The starting design is an 84-residue minibinder of four helices, set against a mostly helical face of a bacterial winged helix-turn-helix transcriptional regulator.

Target sequence: MAYVTEKLAALADPTRLAVFERVAKRPAAVHEIALDFPVSRPAISQHLRVLKDAQLVLDEAVGAQRIYRVDPSGIEEIRSYFDRFWGDALASFKTFIETNPSLNPKDRNAKDRRPPRRAKDNRRKR

Starting design: MSDSEKKRFLKVIKETSGSGEFDEVIDIINSSGNPEELLDLFVEFFLEKLANFYRPVTGDTDVSDKESAERMLRIMELVMDLVQ

Modelled complex:
């Protein structure tokens, strides 16, 4: 089972990402995919093997051809990871704003007894 | 970052996250005394988060923080389109 980080690493190569995008438009055999790229059919096959090993595409033998399509389970794993990634990051940003009143000028209109200079003095802990 | 680039970035975050938390943060930004400055800080914060995630995952240390974030953003957009 490939972890989400392995799936993301597989998509990091710009050419392989484009190959994946082509498969996502509609299922295709290697020779059909190769029509859209300035690389050889063996190079396309190698990209598809990396994507398959990362569980981003599936293949099926249809006669003498292998037809590649998106693997929905791999895509859902990435989507679920992004949901958690952003949720954690958004909560972190909200906390950052709430603990740094100088970054939220609206709070400075309230009669707050803690001036921004005290937040600057806390930088000395660095 | 251009206005169009910020708009794209915000759309991706909204669509790939729980919409409640994104909307809450945007409400904080819009209610502030300087929403544009706070939005810039938001964008910078999240670009850093994306870049810090991308480099260890891919091992690609020669890519700038901005380029790292853009590559992740493109992958997120693609995944978003595929689950729609």
């Amino acid at each position: 089972m490939a972890y989400v980080t392995e799936k993301l690493a597989a998509l990091a190569d710009p050419t392989r990402l484009a190959v994946f995008e082509r498969v996502a438009k509609r299922p295709a055999a290697v020779h059909e995919i190769a029509l859209d790229f300035p690389v050889s059919r063996p190079a396309i096959s190698q990209h598809l093997r990396v994507l398959k090993d990362a569980q981003l595409v599936l293949d099926e033998a249809v006669g003498a051809q292998r037809i590649y399509r998106v693997d929905p389970s791999g895509i859902e794993e990435i989507r679920s990871y992004f949901d958690r990634f952003w949720g954690d990051a958004l909560a972190s940003f909200k906390t950052f704003i709430e603990t740094n009143p100088s970054l939220n000028p609206k709070d400075r209109n309230a009669k707050d007894r803690r001036p921004p200079r005290r937040a600057k003095d806390n930088r000395r802990k660095r | 970052m251009s206005d169009s680039e910020k708009k794209r970035f915000l759309k991706v975050i909204k669509e790939t996250s729980g919409s409640g938390e994104f909307d809450e943060v945007i409400d904080i930004i819009n209610s502030s005394g300087n929403p544009e400055e706070l939005l810039d800080l938001f964008v910078e914060f999240f670009l850093e988060k994306l870049a810090n995630f991308y480099r260890p995952v891919t091992g690609d240390t020669d890519v700038s923080d901005k380029e790292s974030a853009e590559r992740m953003l493109r992958i997120m957009e693609l995944v978003m389109d595929l689950v729609q």

The interface is largely hydrophobic. The binder's first three helices gather around target W86, L90 and F93, while its fourth runs across target F20, I78 and F82. Binder T16 and G18 hydrogen-bond to target D83, and binder E24 and R74 form salt bridges with target K94 and E21, respectively. All structures and binding effects here come from computation, not measurement.

Round 1 makes the swaps F22A, L41A, F45W and K49Q, and is predicted to be deleterious. The alanines let go of target L90 and L103, and W45 trades target F93 for A89. Binder F46 also loses target L90 and F93, so a thinner hydrophobic cover is the likely cost.

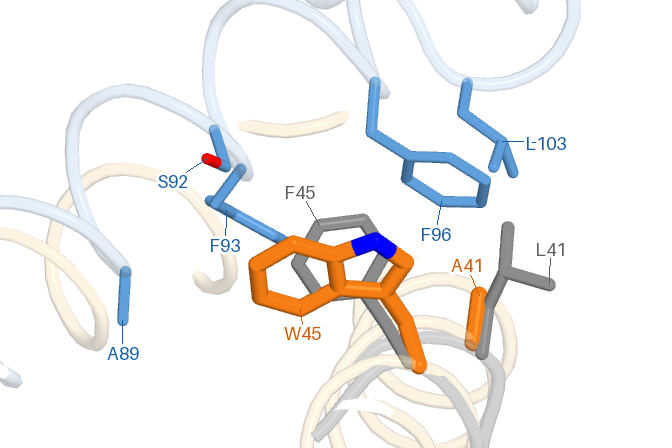
F45W and L41A near target A89, F93 and L103, with old side chains gray, new ones orange and target residues blue. Only one of the repeated predictions is pictured each time, with dashes for its possible hydrogen bonds; a bond that most other predictions lack is treated as absent in the text.

In round 2, S17F, E24D, G33K and L50F are predicted to be deleterious relative to the start. F17 spreads over target W86, G87 and L90, and K33 reaches target K106 to R108. However, F50 leaves target F85, and hydrogen bonds to target W86 and D83 disappear, which may outweigh the added surface.

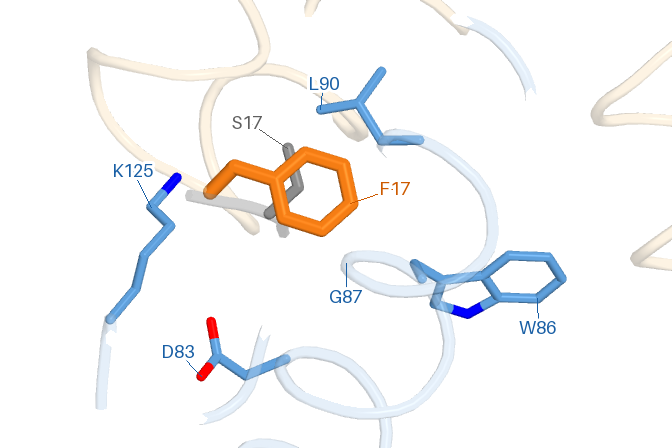
S17F beside target D83, W86, G87 and L90.

Round 3 brings G33E, F53L and L78V, a set predicted to be beneficial that becomes the incumbent. L53 releases target L8 but keeps Y81 and F85, V78 adds target L17 to F20 and E21, and E33 only grazes target R108. The smaller hydrophobic side chains may sit more comfortably, though no swap can be credited alone.

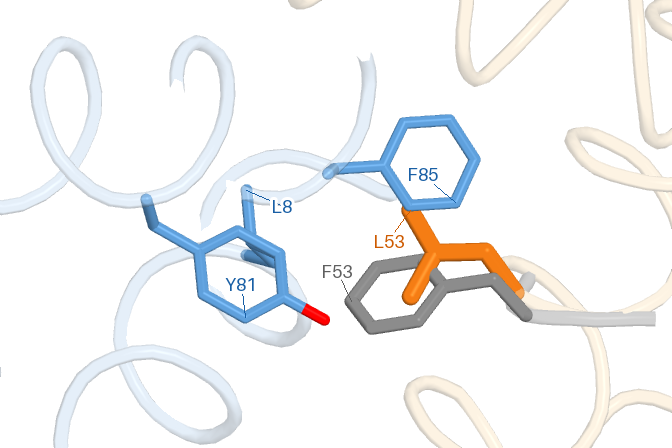
F53L with target L8, Y81 and F85.

F42R, F46V and V79L, in round 4, are predicted to be strongly deleterious. R42 loses target L90, and V46 retains only target W86, giving up A89, L90 and F93. L79 gains target F20 and I75, but that probably cannot repay removing two aromatic rings and putting a charge beside a greasy patch.

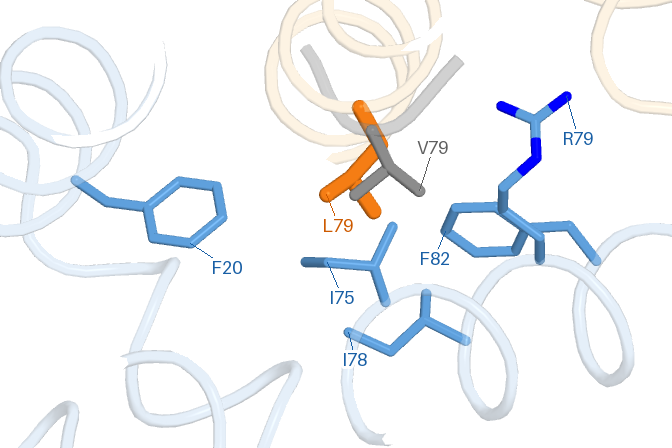
V79L among target F20, I75, I78 and F82.

Round 5 combines F46L, V57S, R74S and M76F, with a neutral predicted effect. L46 also keeps only target W86, S57 comes away from target T5, L8 and A9, and the salt bridge to target E21 goes. The contacts do not explain why so much loss is tolerated.

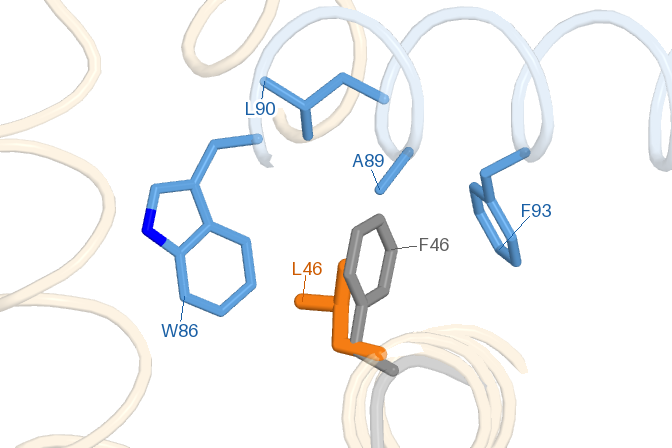
F46L facing target W86, A89, L90 and F93.

For round 6, the swaps are I13L, E24D, F45L and R74I, and the prediction is neutral. L13 stays against target W86, D24 still pairs with target K94, and L45 holds target F93. The bridge to target E21 again vanishes at no net cost, suggesting it is dispensable.

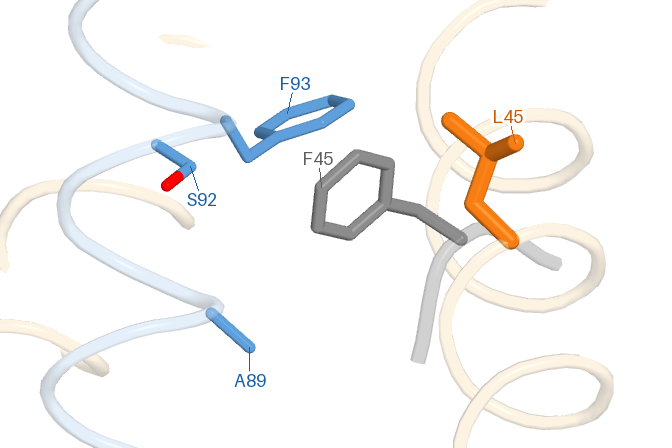
F45L alongside target A89, S92 and F93.

Round 7 introduces T16Y, F45M, Y54M and T58W, which together are predicted to be deleterious. Y16 lies across target R79, F82, D83 and W86, while M54 and W58 settle against target L8 and A12. Yet the threonine's hydrogen bond to target W86 is gone, as is binder G18's to target D83. The added bulk may disturb the local fit.

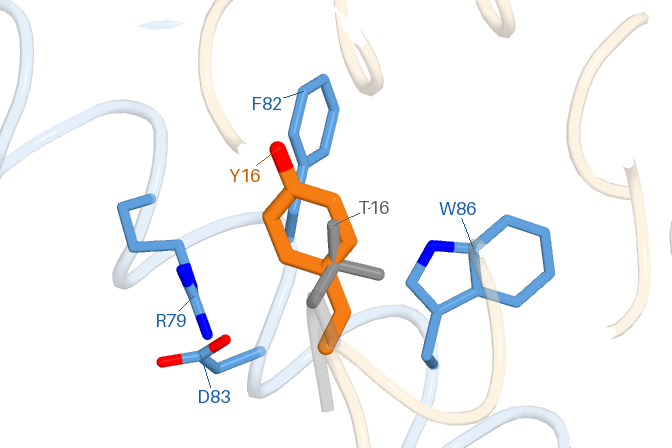
T16Y next to target R79, F82, D83 and W86.

With L38W, L50F and V79I, round 8 is predicted to be deleterious. W38 extends from target I97 to F93, F96 and P105, and I79 trades target F82 for F20, I75 and R79. Meanwhile binder F46 loses target F93 and binder M76 loses target F85, so the larger side chains may be displacing their neighbors.

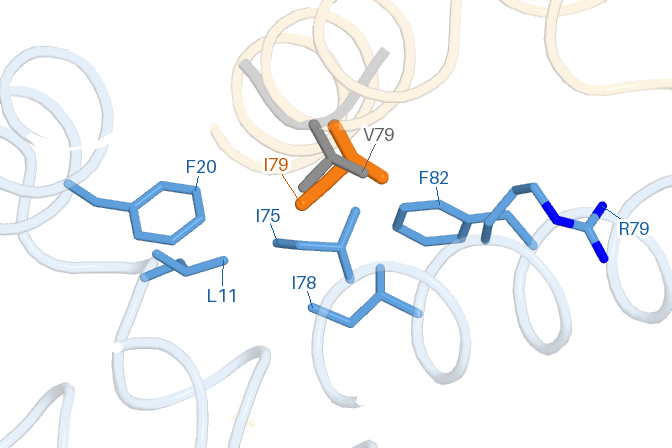
V79I amid target F20, I75, I78, R79 and F82.

Round 9 tries V57N, I75M and M76F; the predicted effect is deleterious. N57 drops target A9, M75 adds target L8 and A12, and F76 keeps the methionine's partners. These modest shifts offer no clear explanation.

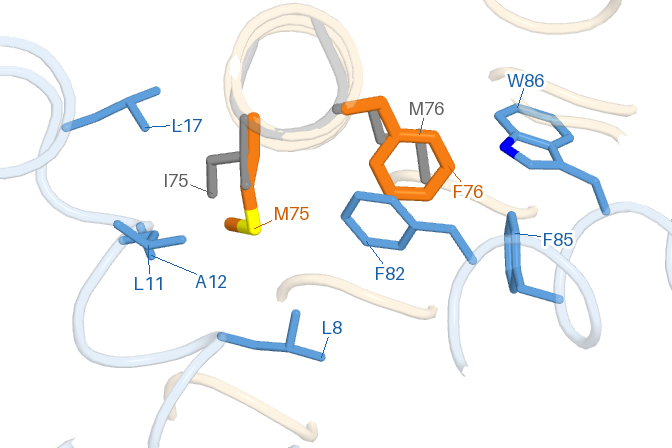
I75M and M76F with target L8, L11, F82, F85 and W86.

F22R, E33D, L50Y and V83G make up round 10, predicted to be strongly deleterious. D33 gains a salt bridge to target R108, but R22 scarcely reaches target L90, Y50 loses target W86, and G83 all but leaves target R79. A peripheral ion pair seems poor compensation for weakening the hydrophobic center.

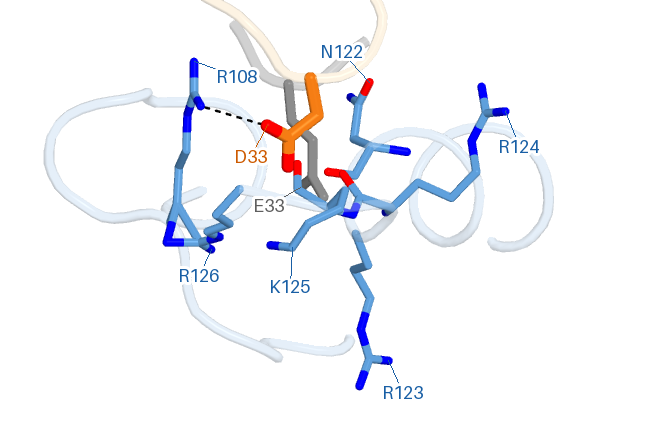
E33D near target R108 and the target's tail, N122 to R126.

In round 11, E21V, L50M, L53A and Y54M are predicted to be neutral. M50 slips off target W86, and A53 only brushes target Y81 and F85. In return, V21 picks up target W86 and M54 closes on target A12, so gains and losses plausibly cancel.

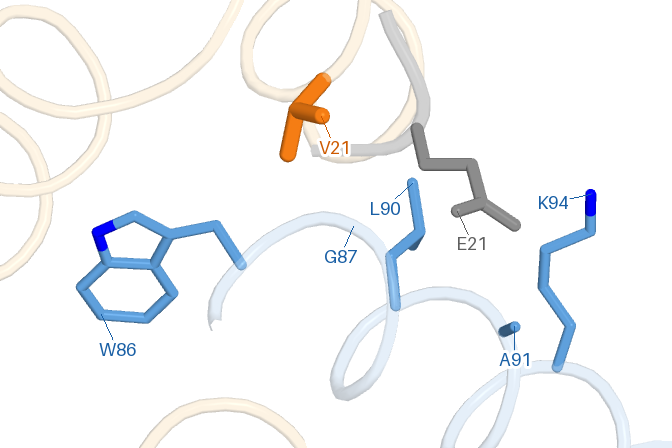
Binder swap E21V beside target W86, L90 and K94.

Round 12 carries S17K, L53M, I75W and V78H and is predicted to be strongly deleterious. K17 forms a salt bridge with target D83, although binder G18's backbone bond to that residue is lost. W75 leaves target F82, and H78 hydrogen-bonds to target E21 but abandons target F20. Bulky or polar rings may fit this face of the binder's fourth helix poorly.

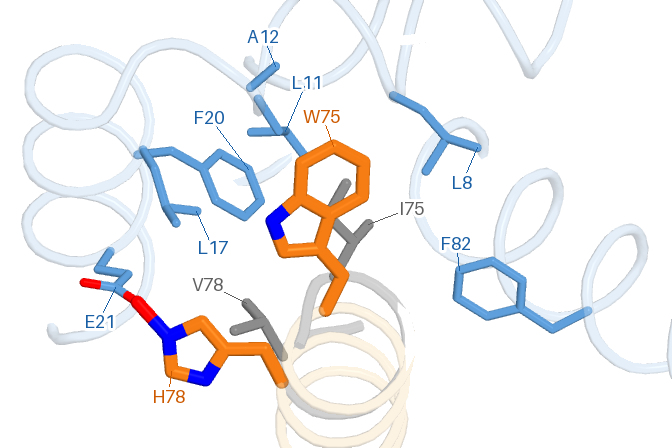
I75W and V78H with target L11, L17, F20, E21 and F82.

The prediction for round 13, with L10A, I13V, T16S and V83T, is neutral, so the round 3 design remains the incumbent. V13 adds target L90, S16 hydrogen-bonds to target D83 and the backbone of F82, and T83 bonds to target R79. Binder G18 loses its bond to target D83, and the new polar contacts may do little more than replace it and bonds to water.

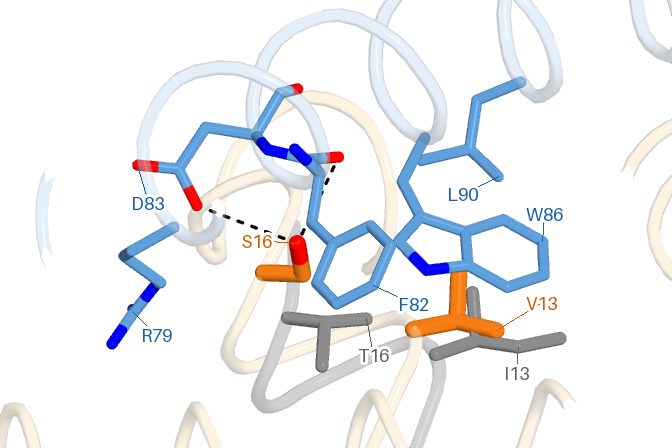
T16S and I13V near target F82, D83, W86 and L90.

Round 14 pairs T16S with F45L. The pair is predicted to be beneficial and joins the incumbent. S16 rests against target W86 and makes a backbone-to-backbone hydrogen bond with target D83, this time with binder G18's bond intact. L45 releases target S92 but keeps F93, while binder I29 and K49 gain target F93 and A89, respectively. Smaller side chains may let the helices seat more closely, but both swaps have appeared in neutral rounds, so context seems to matter.

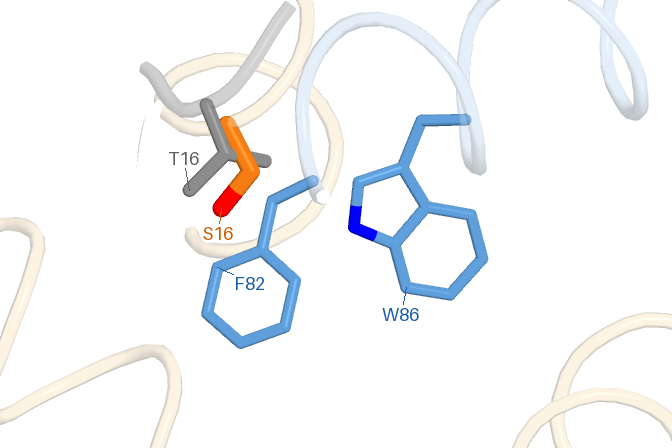
T16S against target F82 and W86.

In round 15, F22N and I29V are predicted to be deleterious. N22 moves from target L90 to a hydrogen bond with W86, and the shorter V29 no longer holds target F93. Binder S16 and G18 both lose their backbone bonds to target D83, suggesting that the disturbance spreads through the neighboring loop.

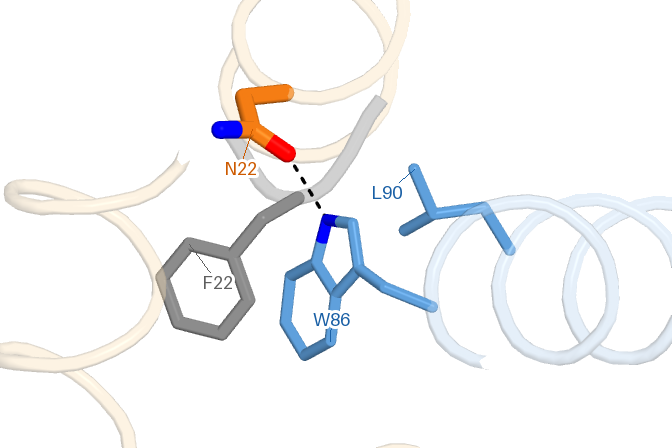
F22N with target W86 and L90.

I13V, G18R, M76Q and V79I follow in round 16, are predicted to be beneficial, and are carried forward. V13 stays on target W86, and R18 preserves the backbone bond to target D83. Q76 gives up target F85 but keeps F82 and W86, adding a hydrogen bond to the tryptophan. I79 exchanges target F82 for I75 and R79. Glutamine can both lie along an indole and accept a hydrogen bond from it, which may help, though its contribution is not isolated.

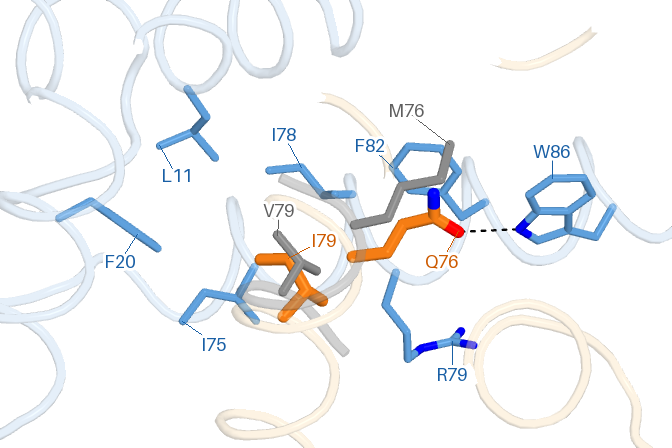
V79I and M76Q among target I75, I78, R79, F82 and W86.

Round 17 applies F22R and L50M, and is predicted to be strongly deleterious. R22 hardly meets target L90, M50 loses target W86, and binder S16's backbone bond to target D83 breaks. Since L50M appears in a neutral round and F22R only in strongly deleterious ones, the arginine is the likelier cause.

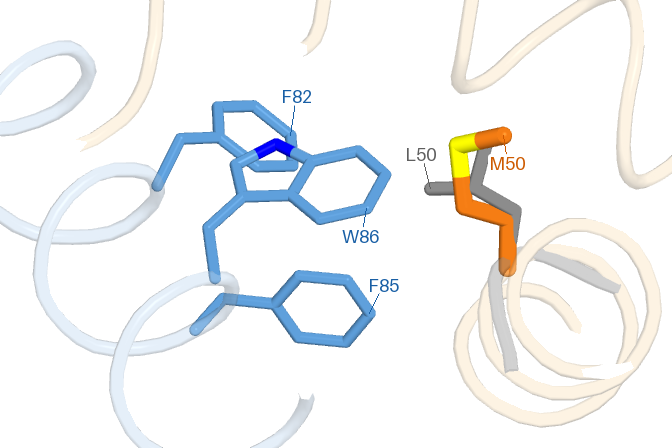
L50M beside target F82, F85 and W86.

The best design overall is the incumbent from round 16, predicted to bind far better than the start, with a confidently modelled interface. It carries I13V, T16S, G18R, G33E, F45L, F53L, M76Q, L78V and V79I.

Final design: MSDSEKKRFLKVVKESSRSGEFDEVIDIINSSENPEELLDLFVELFLEKLANLYRPVTGDTDVSDKESAERMLRIQEVIMDLVQ

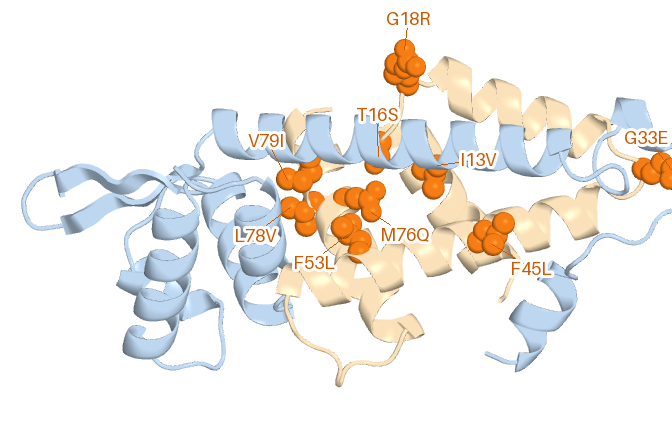
The final complex, with the target pale blue, the binder pale orange and side chains that differ from the start as orange spheres.

The predictions favor a binder that keeps a hydrophobic cover over target F85, W86, L90 and F93, supplied here by binder F22, F42, F46 and L50, with V25, I29 and L45 alongside. Every set replacing binder F22 is predicted to be deleterious. Its contact with target L90 can lapse in neutral rounds, so the ring may also support the binder's own fold. Binder position 46 tolerates leucine in one combination.

Around that center, the predictions favor aliphatic side chains of moderate size: valine at binder positions 13 and 78, leucine at 53, and isoleucine at 75 and 79. The favored polar features are a small residue at binder 16, backbone hydrogen bonds from binder 16 and 18 to target D83, and a glutamine at binder 76 bonding to target W86.

They disfavor sets that put charge at binder 22 or 42, or add large aromatics at binder 16, 17, 38, 50 or 75, and extra salt bridges do not rescue such sets. Because the swaps always come in groups, these preferences are firmer for the combinations than for any single residue.